# Fitting a helical minibinder to a DUF4258 domain

The site on this DUF4258 domain-containing protein, from a Chloroflexota bacterium, posed a mixed chemical problem. Its strands presented nonpolar side chains and histidines, with arginines and lysines close by, so a binder had to cover greasy surface while accommodating charge. All structures and binding effects described here were predicted by computation, and none was measured.

Target sequence: MWAASNTKHVDRDHAERGITRDDVNEVLNDPRRIETTEVRKGTEHHAVTGSTRNGRVLFIIWVDHPDGRFPVHARRAGRKLAKEYFR

Starting minibinder, 93 residues: SDFYYFLEIVKKMPPEQAFVLFEILFEDDDKEENLDFIVELIKILANWFKTGKLKDPEIRKKLIKYIKEIIKSLDDKEQKKELKSILKFLKSL

This is the structural model for those sequences.
């Protein structure tokens, strides 16, 4: 789930072709998602590959936040991650 | 759309956490598709060395190595120029 307040102002014209907050939430709640934790020098990041309800496979990175899971990056899954998801 | 949103989030992250995010994105098989984001992330990290928010010499050393590799992958002349300037700055510390 996305933490806290609304976006601060990025031009929303780009949202039409991009990844929405609903897309991210669908992936993070995908019961078939693949989730791993990357820990480097005591810093923890959670990498998720999962699907939206309409079948887009995404790669999400989130971190812990007092309000829950806080996404810090999202993109379409590449070929390797998509293969792994559908295996 | 989400490009600028995530850059603003990164600016509020602890520097060490932002650097780990950078490493994960750089090591990803699809890093070429996100080169523009990676370049902007480098600018944020470099600015933190400039302002003193980030001081870790091991992060600086690693960032120098990563920037050299990213320059080899870039086609955009202005992005190359920007990264070469950042590289010179980081080496001067």

Each design was made from the best one so far, called the parent, and compared with it. Mutations always refer to the binder.

## Helices 2 and 3

E16K gave a better predicted binder and became the parent. On binder helix 2, E16 had only grazed target T43, and K16 made no lasting contact, so the contacts did not explain the gain.

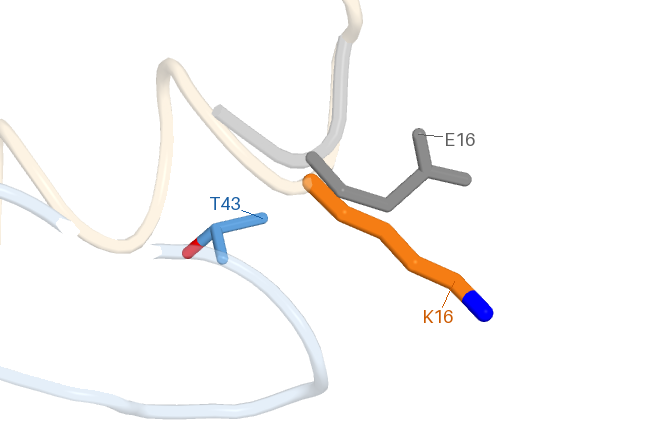
E16K is shown near target T43, with the old side chain gray, the new one orange and the target blue. These views use one predicted model apiece and draw its polar contacts as dashes; the description keeps to bonds found in a majority of the models.

With N34D+W48F, computed binding went up sharply, and both mutations were carried forward. On helix 3, D34 kept the asparagine's hydrogen bond to target H73 and its packing against target R75, and added a salt bridge to that arginine. Position 48 had no steady target contact before or after, while binder M13 lost its contact with target V72. Adding a complementary charge with little change in shape was the likeliest benefit, although neither mutation was tested alone.

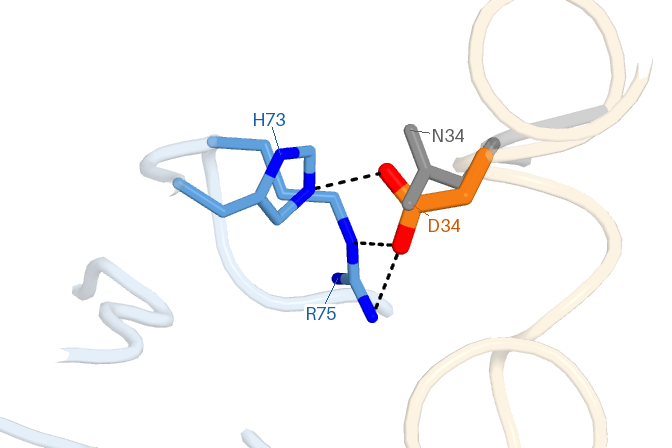
N34D is shown with target H73 and R75, the old binder overlaid on the new pose.

## The acidic loop and helices 1 to 3

D2N+D30N ranked far worse than the parent. In the loop after helix 2, D30 had hydrogen-bonded to the backbone of target G78, K80 and L81, whereas N30 merely rested against G78. A carboxylate suits the exposed backbone NH groups at the start of a helix, as here. Its loss plausibly outweighed a new hydrogen bond from binder N2 to the target I19 backbone and a new salt bridge from binder E33 to target R75.

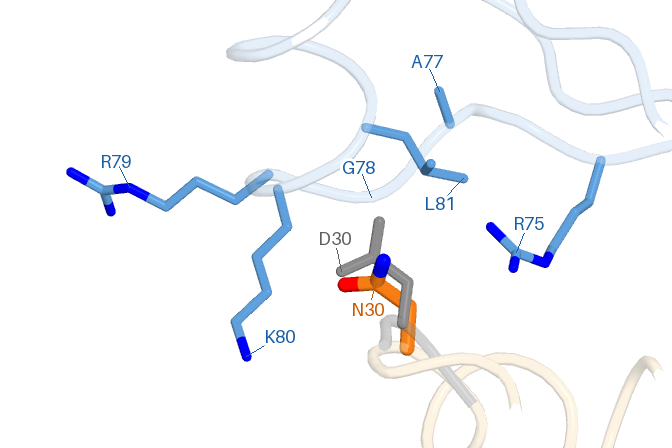
D30N is shown with target R75 and A77 through L81.

V20L+L25A also scored far below the parent. On helix 2, V20 had lain against target R40, K41 and H45, and L25 against target I61 and H73. The variant could not be placed reliably, so crowding at position 20 and a cavity at position 25 were only possible explanations.

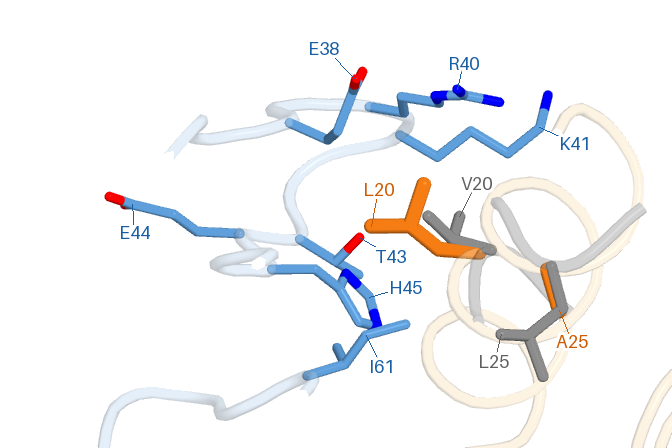
V20L+L25A is overlaid on the parent's pose, near target R40, K41, H45 and I61.

F6D+F37Y made a much poorer predicted binder. On helix 1, F6 had covered target V72, H73 and A74, but D6 sat near the like charge of target D13. Y37 kept the phenylalanine's contact with target H73 and added a hydrogen bond to the target V72 backbone. Trading an aromatic contact for repulsion probably cost more than that bond returned, though other contacts changed too.

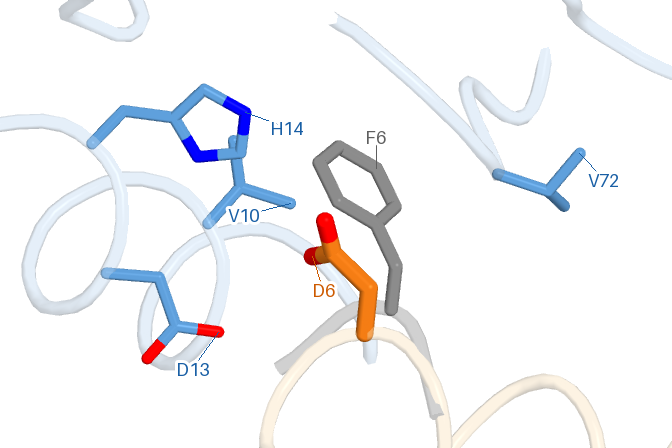
F6D is shown with target V10, D13, H14 and V72, the old binder overlaid on the new pose.

## Helix 1 and the surrounding helices

F3M+S73E scored above the parent and replaced it. Neither position 3 on helix 1 nor position 73 on helix 4 steadily touched the target, before or after. Binder M13 regained its contact with target V72, which hinted at an indirect effect without identifying the mutation responsible.

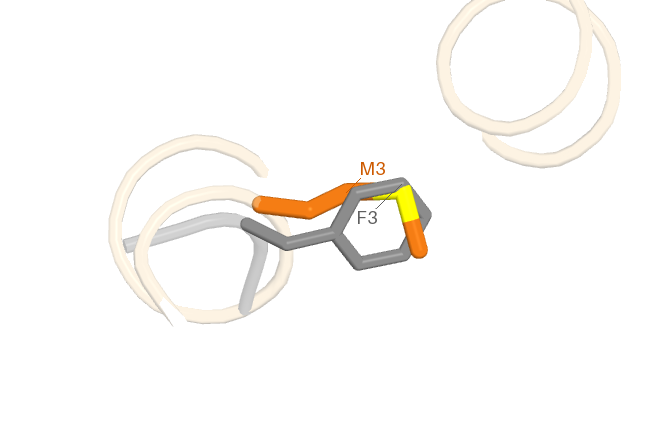
F3M is shown with the old binder overlaid on the new pose and no target residue near enough to draw.

For F6D+V20L, computed binding went down steeply, and no trustworthy complex emerged. In the parent, F6 had spanned target P71 through A74, while V20 met target R40, K41 and H45. Both mutations had appeared in earlier poor pairs, and combining them did not separate their effects.

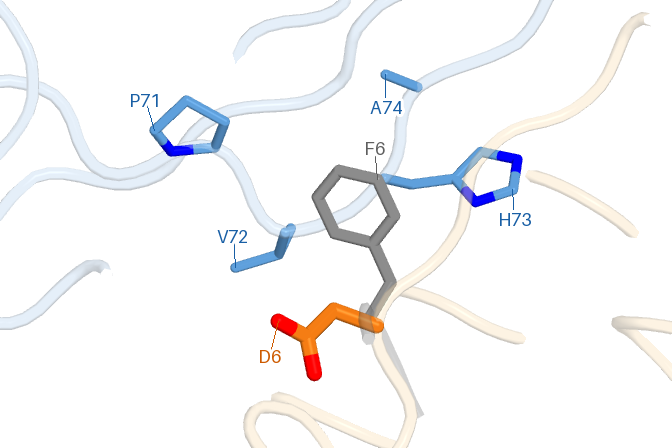
F6D is overlaid on the parent's pose beside target P71 through A74.

Y5L+F6I ranked far worse. Y5 had only brushed target W2 and N6, whereas both new side chains packed against W2. I6 still reached target V72 through A74, but not P71. The binder shifted, losing the hydrogen bond from its D2 to the target I19 backbone and the contact between its I9 and target V72. Staying nonpolar was apparently not enough at this pair of positions.

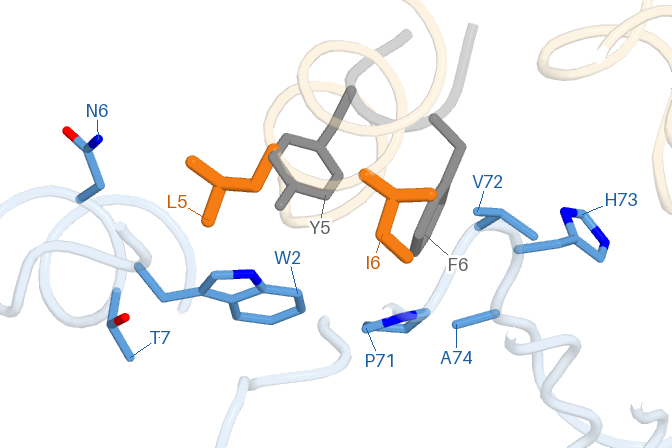
Y5L+F6I is shown with target W2, N6, T7 and P71 through A74.

## Around target R75 and K80

D29L alone produced a much poorer predicted binder, with no dependable placement on the target. D29 had leaned against target K80 and, in the starting design, had formed a salt bridge with it. Leucine probably removed a useful attraction, or disturbed the loop that positioned binder D30.

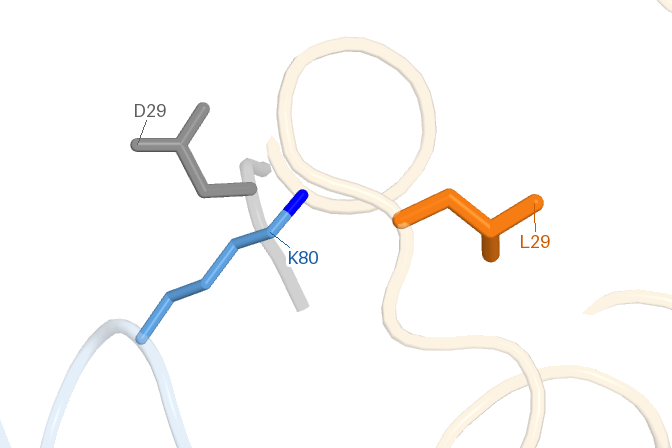
D29L is overlaid on the parent's pose beside target K80.

D28V+F37L scored far below the parent. D28 had formed a salt bridge with target R75, and F37 had packed against target H73. Valine offered no charge and leucine no aromatic face, so either loss could have mattered, but the variant's position was too uncertain to tell.

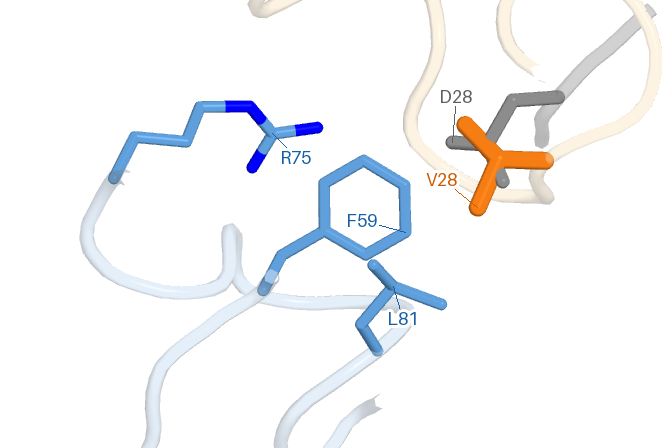
D28V is shown with target F59, R75 and L81.

## The target's strands and their flanks

F6D by itself sent computed binding far down and left the binding geometry unresolved. This design isolated position 6: replacing the ring that lay across target P71 through A74 was enough for a large loss. A short, charged side chain presumably could neither cover that surface nor shed its water cheaply.

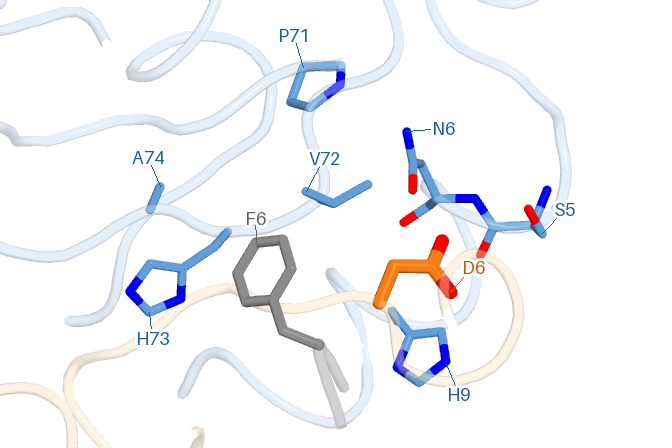
F6D is shown with target S5, N6, H9 and P71 through A74.

V20Q+D30F ranked far worse, yielding no convincing arrangement of the two chains. Glutamine put a longer polar group where valine had fitted against target R40, K41 and H45. Phenylalanine's side chain could not reproduce the hydrogen bonds from D30 to the backbone of target G78, K80 and L81. The result fitted a need for aspartate there, without isolating it.

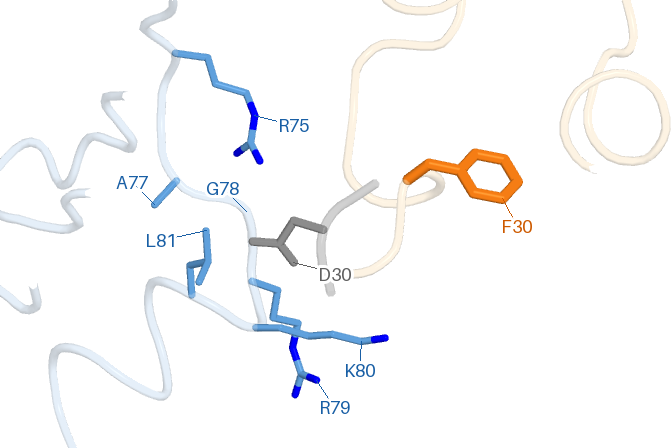
D30F is overlaid on the parent's pose beside target R75 and A77 through L81.

E27G+K62R was a much poorer predicted binder, and its contacts could not be assigned with confidence. Glycine removed the carboxylate that had paired with target R40 and may also have loosened helix 2. On helix 4, K62 had sat near target K41, and arginine retained that like charge. The glycine seemed the likelier cause.

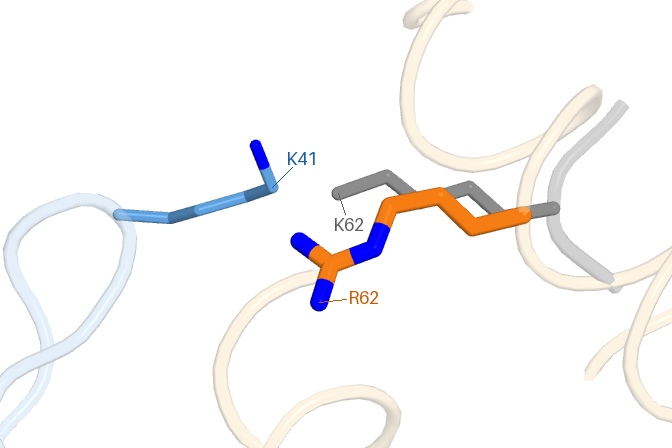
K62R is shown beside target K41.

With F6W+Q17K, computed binding went down. W6 kept the packing across target P71 through A74 and added a hydrogen bond to the A74 backbone. K17 preserved the glutamine's contact with target T43 and backbone hydrogen bond to target H45, but packed against H45 in place of target V63. Binder L21 lost contact with target H45, and binder D30 lost its hydrogen bond to target K80. These scattered losses may have outweighed the local gain.

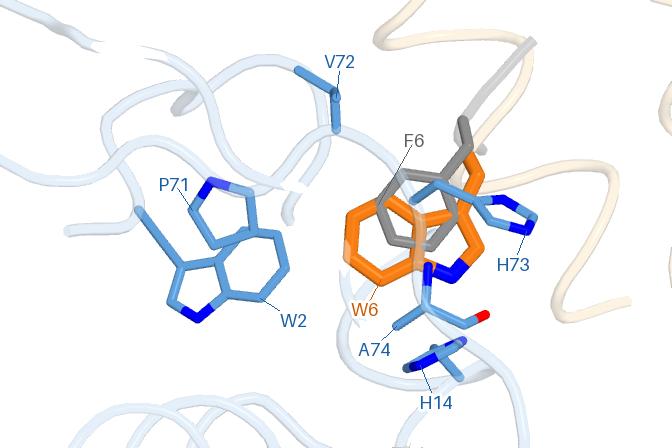
F6W is shown with target W2, H14 and P71 through A74.

L25F scored far below the parent, and the variant found no well-defined seat on the target. Leucine had fitted against target I61 and H73, where a larger, rigid ring was probably hard to accommodate. Together with the earlier pair containing L25A, this suggested a preference for a medium-sized aliphatic side chain.

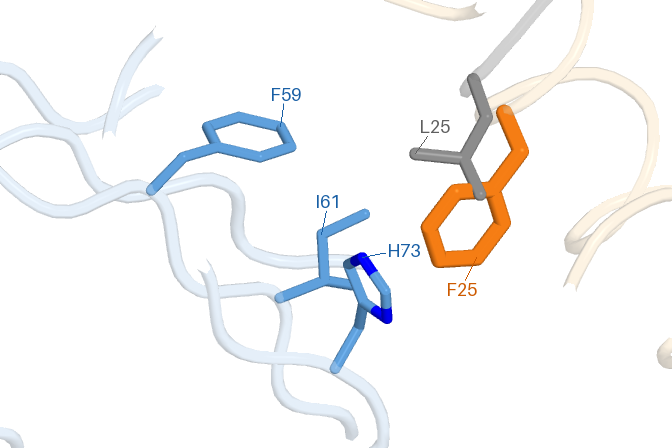
L25F is shown with target F59, I61 and H73.

D2E+Q17N ranked worse. D2 had touched target G18 and hydrogen-bonded to the target I19 backbone, whereas the longer E2 only packed against I19. The shorter N17 touched target T43 and H45 and kept the backbone hydrogen bond, but no longer reached target V63. Binder L21 again lost contact with target H45. Both mutations preserved their functional groups, so side-chain length seemed to matter at one or both positions.

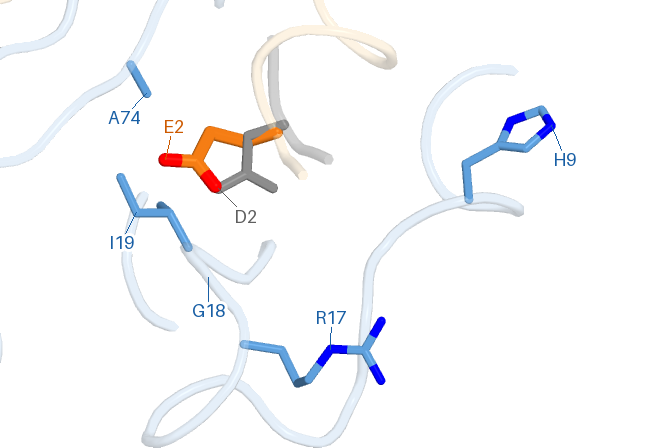
D2E is shown with target H9, R17, G18, I19 and A74.

## What this target wants from a binder

The best design carried F3M+E16K+N34D+W48F+S73E. It ranked far better than the start, and its interface was predicted with confidence. Of its mutated residues, only D34 steadily contacted the target.

Final sequence: SDMYYFLEIVKKMPPKQAFVLFEILFEDDDKEEDLDFIVELIKILANFFKTGKLKDPEIRKKLIKYIKEIIKELDDKEQKKELKSILKFLKSL

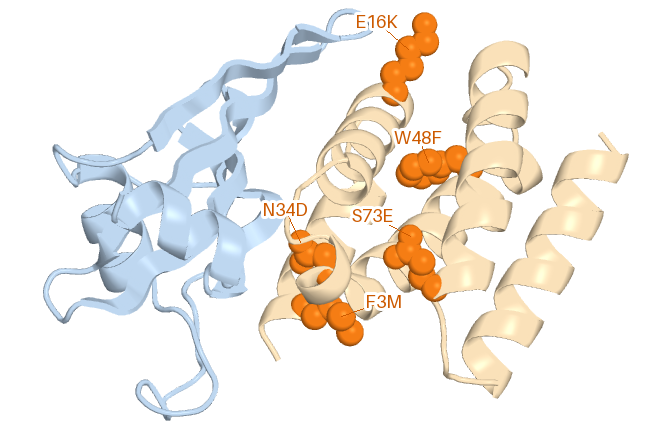
The final complex is shown with the target pale blue, the binder pale orange and the mutated side chains as orange spheres.

The predictions favored closely fitted nonpolar side chains over the target's strands. The clearest cases were phenylalanine at binder position 6, across target P71 through A74, and leucine at 25, against target I61 and H73. Binder I9, V20, L21, I24 and F37 extended that surface.

Around it, they favored acids: binder E23 and E27 facing target R40, D28 and D34 facing target R75, D29 beside target K80, and D30 capping the target helix. Only D29 was tested alone, and E23 was never varied. Paired mutations also supported keeping binder D2 and Q17 at their original lengths.

The changes to avoid, by these predictions, were an acid at position 6, an aromatic ring at 25, a nonpolar replacement at 29 and, less certainly, the removal of other acids facing the target's basic side chains or exposed backbone.